Engineer: How does a helical binder grip a patch of loops and strands where charged aspartates sit beside greasy side chains? The target is a C2 domain-containing protein from Characoidei fish, and the binder is an 86-residue minibinder.

Target sequence: LNNTMMFSRLALLVLVSYVALGDAGTTVTDLSATGLSGDAFGNRPDPYVKLFCNNSYGGRTDTIKGTHSPNWAGRFTFSCRPGATLKLEVWDQDINNDDRLGTCTHKLVKGTHGSKCSLKKGTVRFNYSSS

Starting binder: QFFDFFNQYGLSGLSRRQQRKARRLDRRMRYYYNKYGGSAESVYRRQQRRVARYLRNNPNADISPKDARRFLKKFVKYLKRAKAAQ

The two are predicted to dock like this:
């Protein structure tokens, strides 16, 4: 093999290594909920979600005003891999300080999944891909 | 001039303890209503109706301090929204 063929094989090995390493991580999308608790008197919450993977904060959704059943936009990415714990904190945005509506955790499985997570009142649903 | 909360919403069947807690909550609502301009009467009356409905549907229920605080945060938010729309 000549020097040109040797350099071509090295470049291919480096490229393959970058592609493999670049695919690792977790993406969460399509967050929604149903049955989120309002106050005791029937006022609706103003919900948003904070996302964590292995306790590392990955951002929050926008607040959706006045609903028991929000659909949140957003794509949330993390460096965590299958076997990590995704934590979702659901909050009600209010004056001065917010109220936490609930927290749930989900152990990430390799691949692309639709999942749900039960709160004391309500259910959170989401899609994720982890590799 | 506002009528008494219980006369207006027919809550005479509540226990004396429940009546005291509901009156305390209504006094706090009136304080904030006046603090934020005293002009959002429809907001005030709607929230009174929510409290009255809760008490009618839950005749043995208490109004806990946590429930009162969470409710009042929403009430203040609605009063501020109504004031900003003027």

Analyst: All structures and binding effects here come from computation, not laboratory measurement. The binder's third helix meets target Phe41 and Asn43, while its fourth runs past target Asp46, Asp92, Asp94, Asp99 and Ile95. Each variant is compared with the baseline, the best design so far.

Engineer: What does Gln47Tyr+Lys73Arg do to predicted binding?

Analyst: It weakens it greatly, leaving no reliable placement for the binder. In the baseline, binder Gln47 hydrogen-bonds to target Asn43, and binder Lys73 touches target Asp94, the Asn97 backbone and, through a salt bridge, Asp99. Arginine keeps the charge, but both replacements are bulkier, and either could be responsible.

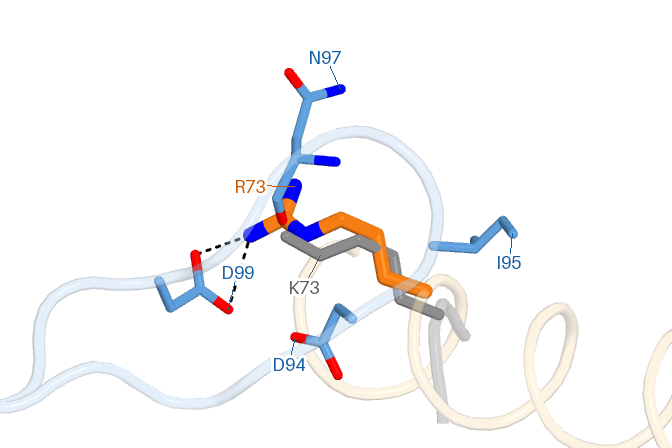
Lys73Arg near target Asp94, Asn97 and Asp99, with the old side chain gray, the new one orange and target residues blue. Throughout, dashed lines are the polar contacts of just the one model drawn; a bond that most other predictions lack is treated as absent in the text.

Engineer: Is predicted binding increased, decreased or unchanged by Asp67Trp?

Analyst: Decreased. Binder Asp67 rests against target Ala40, whereas tryptophan meets target Phe41. Binder Lys77 gains a salt bridge to target Asp92, and binder Lys74 loses one to target Asp46. An aromatic pairing sounds attractive, but the large ring may disturb the fit around it.

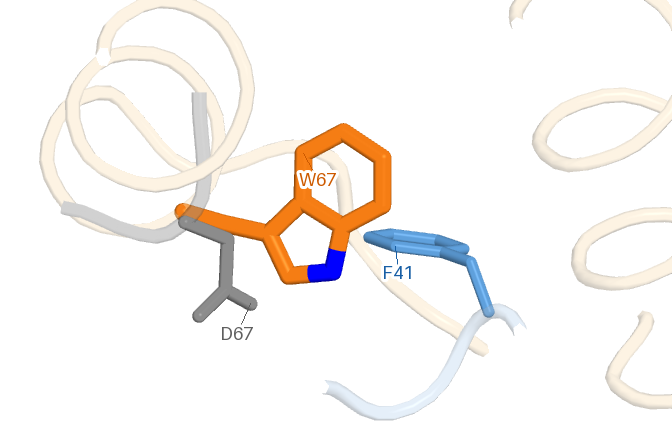
Asp67Trp beside target Phe41, with the old binder laid onto the new pose.

Engineer: Could Arg50Leu+Arg70Asn give a tighter predicted hold?

Analyst: No, a far looser one, with no dependable pose. Binder Arg50 lies against target Phe41 and hydrogen-bonds to Asn43 and the Gly42 backbone. Binder Arg70 bonds to the backbone of target Ser37 and Gly38 and pairs with Asp92 and Asp99. Both replacements give up reach and charge, so the blame cannot be divided.

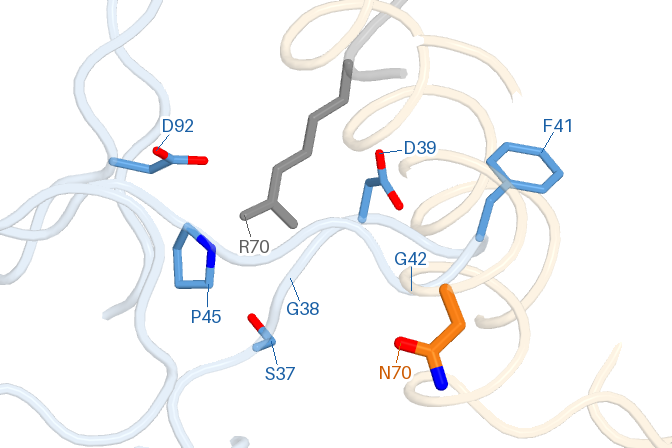
Arg70Asn near target Ser37, Gly38 and Asp92, with the variant laid onto the baseline pose.

Engineer: Does Tyr78Phe improve the computed affinity?

Analyst: No, it is about steady. Either ring at binder position 78 leans on target Asn43, suggesting that the hydroxyl adds little. Binder Lys74 gains contact with target Gly38 and loses its Asp46 salt bridge. The baseline keeps tyrosine.

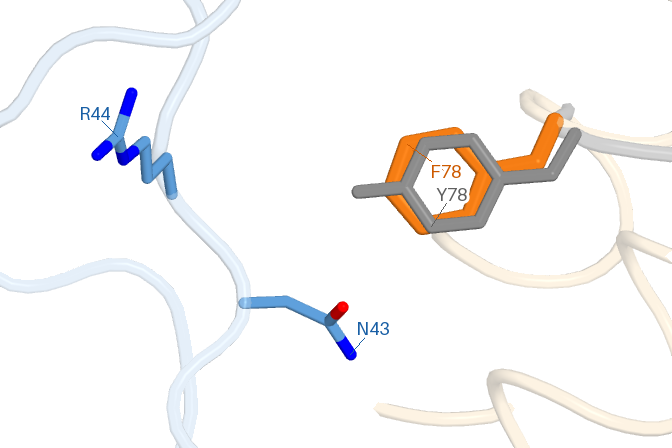
Tyr78Phe beside target Asn43 and Arg44.

Engineer: Does predicted binding rise after Arg70Trp+Phe71Met?

Analyst: No, it stays roughly flat. Binder Arg70's hydrogen bonds and salt bridges vanish, and tryptophan only grazes target Gly38 and Asp39. Methionine takes over binder Phe71's contact with target Phe41. Binder Lys77 gains a salt bridge to target Asp92, which may compensate. Arg70 looks replaceable in this combination, but neither swap is kept.

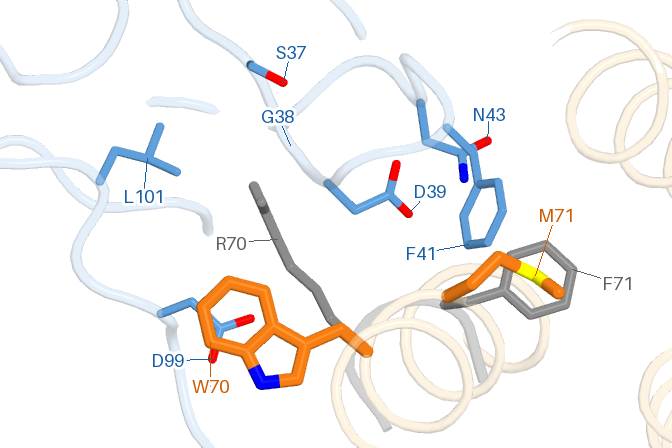
Arg70Trp+Phe71Met near target Gly38, Asp39, Phe41 and Asp99.

Engineer: How does Lys77His affect modelled binding?

Analyst: It weakens it sharply, and the binder's position becomes uncertain. Binder Lys77 forms a salt bridge with target Asp46, hydrogen-bonds to the Gln93 backbone and lies along Ile95. Histidine is shorter and mostly neutral, so it probably cannot serve all those partners.

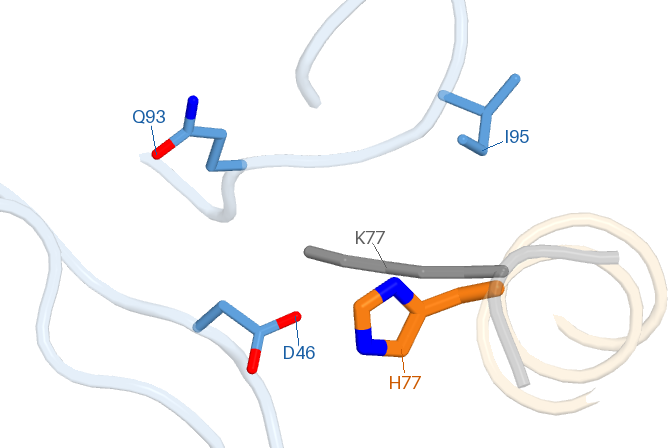
Lys77His near target Asp46, Gln93 and Ile95, with the variant laid onto the baseline pose.

Engineer: Which way does Gln47Lys+Arg70Gln move predicted binding, if at all?

Analyst: Down. Lysine at binder position 47 still hydrogen-bonds to target Asn43, but binder Tyr78 loses touch with that residue. Glutamine at 70 merely brushes target Asp39 and Asp99, while binder Lys74 trades target Asp46 for Asp99. Since the tryptophan variant tolerates losing Arg70's salt bridges, their loss alone is an incomplete explanation.

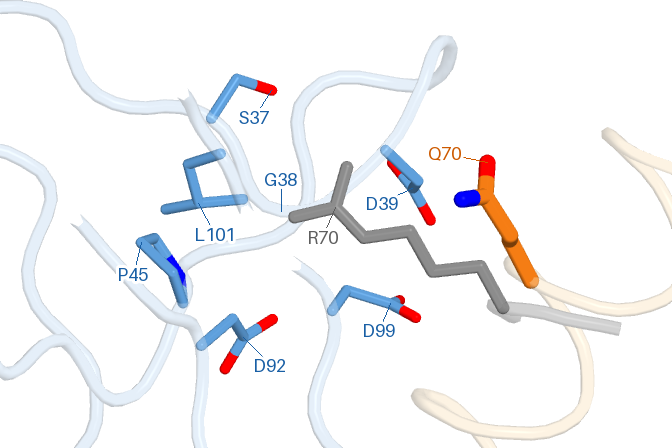
Arg70Gln near target Asp39, Asp92 and Asp99.

Engineer: Could Arg50Glu tighten the modelled grip?

Analyst: No, it loosens drastically, and no trustworthy pose emerges. This swap isolates binder Arg50. Glutamate cannot donate a hydrogen bond to target Gly42's backbone, offers less chain to lay against Phe41, and brings negative charge toward an acidic site. Any of these could contribute.

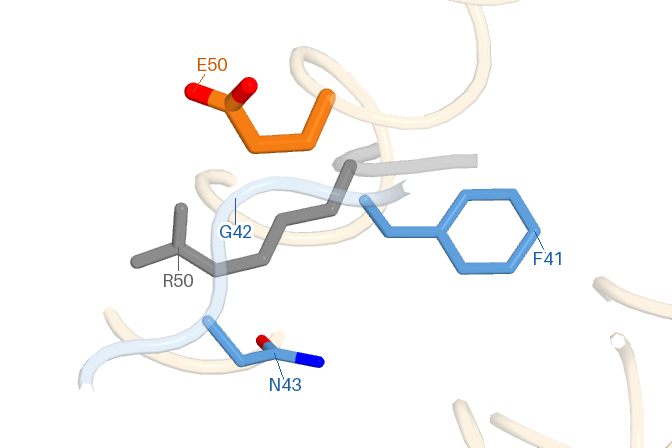
Arg50Glu beside target Phe41, Gly42 and Asn43.

Engineer: Is the expected affinity better with Leu25Phe?

Analyst: No, it drops steeply, without a credible bound arrangement. Binder Leu25, on the second helix, only skims target Phe41, so its contact hardly explains this. A larger ring might crowd that residue or the binder's own helices.

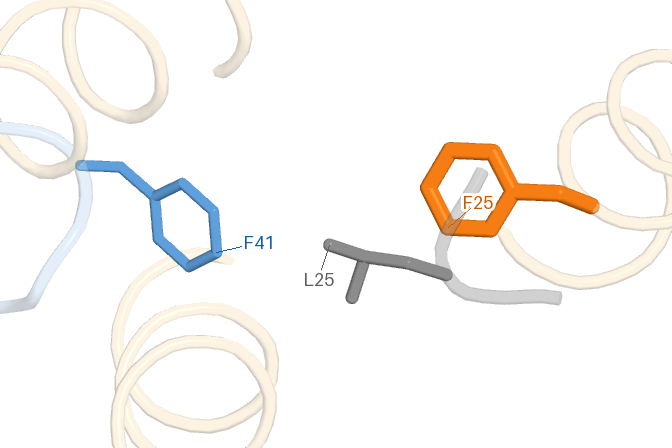
Leu25Phe near target Phe41, with the variant laid onto the baseline pose.

Engineer: Does computed binding go up with Arg50Met+Phe71Lys?

Analyst: No, it falls a long way, and the pose is unresolved. Methionine has length but lacks binder Arg50's hydrogen-bond donors for target Gly42 and Asn43. Lysine puts a charge where binder Phe71 meets target Phe41. Either change could spoil the fit around this loop.

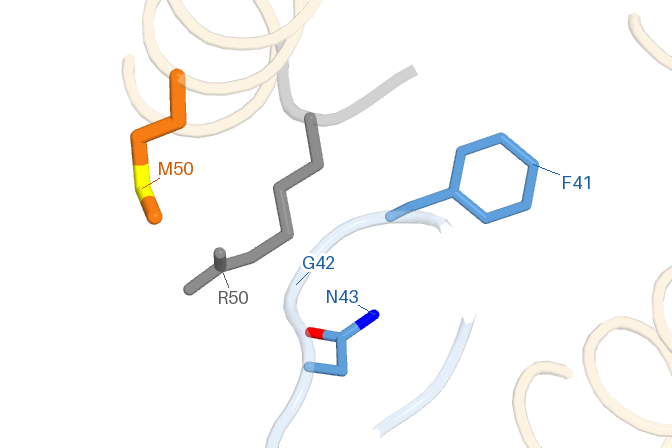
Arg50Met near target Phe41, Gly42 and Asn43, with the variant laid onto the baseline pose.

Engineer: What does Lys74Asp do to predicted binding?

Analyst: It weakens it severely, with no convincing placement. Binder Lys74 forms salt bridges with target Asp46, Asp92 and Asp94. Aspartate there likely turns attraction into repulsion.

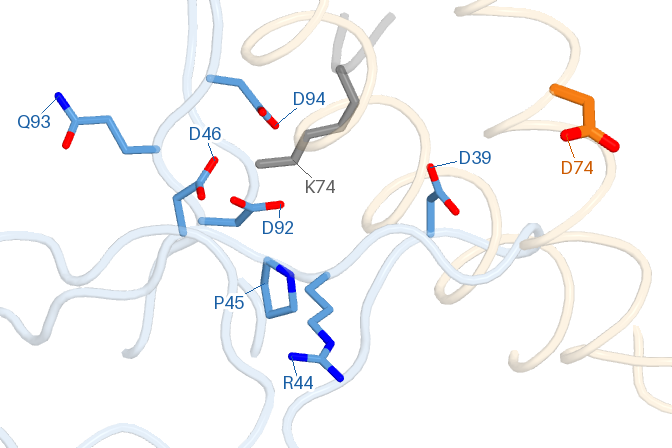
Lys74Asp among target Asp46, Asp92 and Asp94, with the variant laid onto the baseline pose.

Engineer: Does Arg50Tyr+Phe71Gly increase modelled binding, decrease it or leave it unchanged?

Analyst: It decreases it greatly, again without a settled pose. Tyrosine is unlikely to reproduce binder Arg50's bonds to target Gly42 and Asn43. Glycine removes binder Phe71's ring from target Phe41 and may loosen the helix. Their effects cannot be separated.

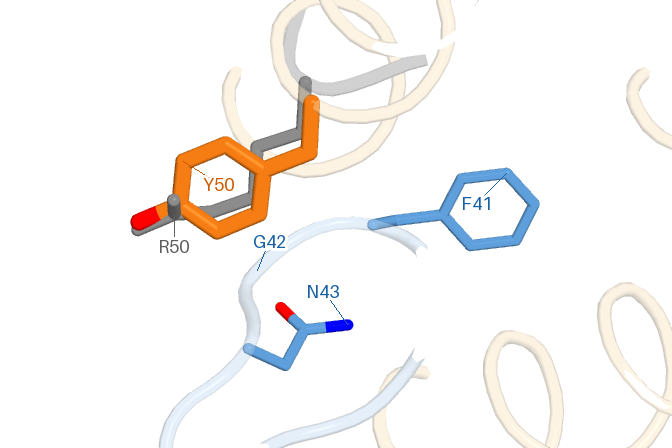
Arg50Tyr beside target Phe41, Gly42 and Asn43.

Engineer: Could Tyr9Phe give a tighter predicted hold?

Analyst: Yes, a tighter hold. Binder position 9, on the first helix, makes no lasting target contact with either ring. Elsewhere, binder Arg50 loses contact with target Phe41, and binder Lys74 gains target Gly38 while losing Asp46. These shifts do not explain the gain; dropping the hydroxyl may suit the binder's own fold. This variant becomes the baseline.

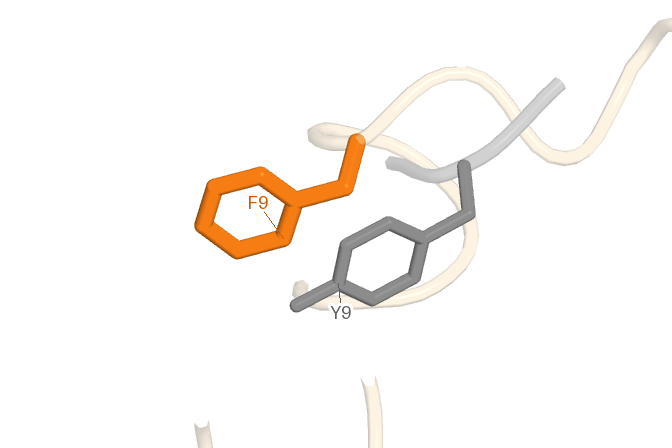
Tyr9Phe, with no target residue close enough to draw.

Engineer: Does Ser12Gly+Lys80Leu improve the computed affinity?

Analyst: Yes, it improves. In the current baseline, binder Lys80 scarcely reaches target Ile95, whereas leucine settles against it, a natural hydrophobic match. Binder Arg50 regains target Phe41, and binder Lys74 leaves target Gly38. Binder position 12 lies in a loop with no stable target contact before or after. Leucine offers the more visible explanation, though glycine may contribute. Both swaps join Tyr9Phe in the baseline.

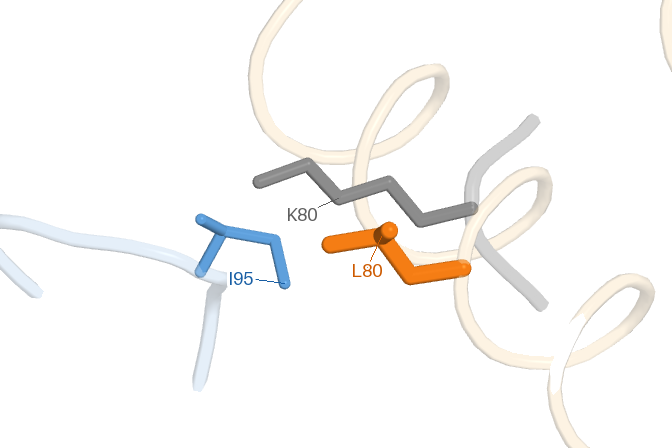
Lys80Leu beside target Ile95.

Engineer: Does predicted binding rise after Lys77Asn+Arg81Lys?

Analyst: No, it falls. Binder Lys77 now pairs with target Asp46 and Asp94; asparagine substitutes neutral hydrogen bonds to Asp94 and the Ile95 backbone. Binder Arg81 also pairs with target Asp46, despite lying against the like-charged Lys65, while lysine at 81 makes no sustained contact. Binder Lys74 picks up target Asp46 and the Gln93 backbone, apparently without making up the loss. The result fits the histidine variant, though either swap may matter.

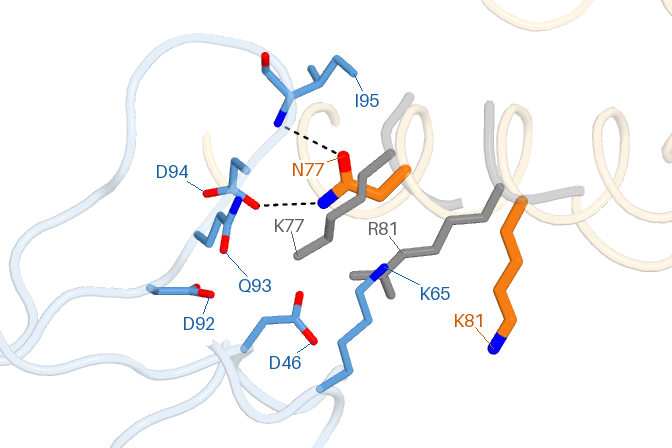
Lys77Asn+Arg81Lys near target Asp46, Lys65, Asp94 and Ile95.

Engineer: How does modelled binding respond to Leu80Ile?

Analyst: It holds about steady. Both side chains at binder position 80 nestle against target Ile95, suggesting that greasiness matters more than branching. Binder Arg70 loses its hydrogen bond to target Ser37 with no evident cost. Leucine stays.

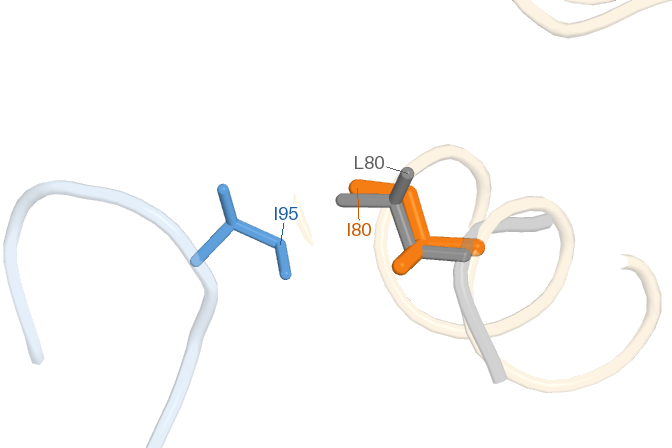
Leu80Ile beside target Ile95.

Engineer: Is predicted binding increased, decreased or unchanged by Lys73Gln?

Analyst: Decreased. Glutamine keeps binder Lys73's contact with target Asp94 and its hydrogen bond to the Asn97 backbone, but loses the Asp99 salt bridge. Binder Lys77 also loses its salt bridge to target Asp94, though binder Lys74 gains target Asp46. Positive charge probably matters at 73, although the earlier arginine variant shows no benefit from merely keeping it in that pair of swaps.

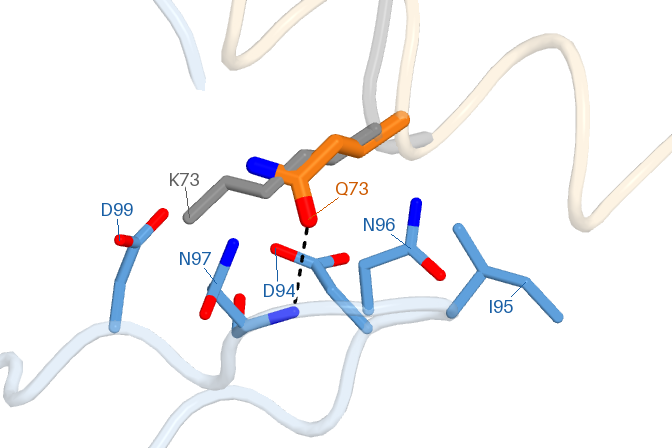
Lys73Gln near target Asp94, Asn97 and Asp99.

Engineer: Which design comes out best overall?

Analyst: The one carrying Tyr9Phe+Ser12Gly+Lys80Leu. It is predicted to bind far better than the start, with a confidently modelled interface.

Final binder: QFFDFFNQFGLGGLSRRQQRKARRLDRRMRYYYNKYGGSAESVYRRQQRRVARYLRNNPNADISPKDARRFLKKFVKYLLRAKAAQ

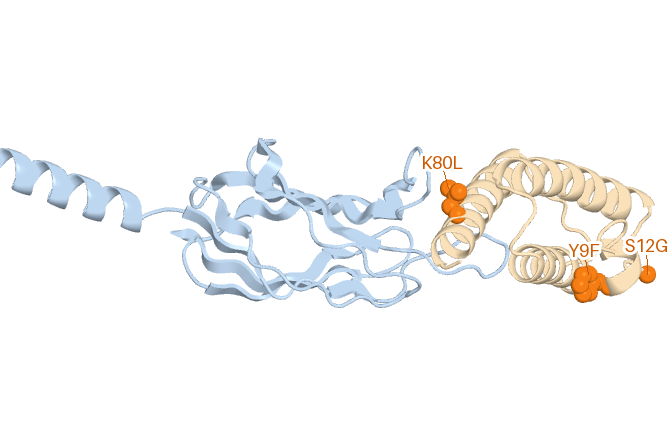
The whole final complex, with the target pale blue, the binder pale orange and side chains that differ from the start as orange spheres.

Engineer: What does this target want from a binder?

Analyst: The predictions favor long, positive side chains facing the target's aspartates, especially binder Lys73, Lys74 and Lys77, with Arg81 a possible helper. They favor binder Arg50 against the target's Phe41 to Asn43 loop, since every variant replacing it fares far worse. Binder Arg70, despite its many contacts, can be exchanged in at least one combination.

Around target Phe41, the best model places nonpolar surface from binder Val51, Tyr54, Ile63 and Phe71. Beside target Ile95, leucine or isoleucine suits binder position 80, and tyrosine or phenylalanine serves at 78 against target Asn43. Away from the interface, the predictions favor binder Phe9, and Gly12 in company with Leu80. They argue against acidic residues at binder positions 50 and 74, shorter neutral ones at 73 and 77, and bulky rings at 25 and 67.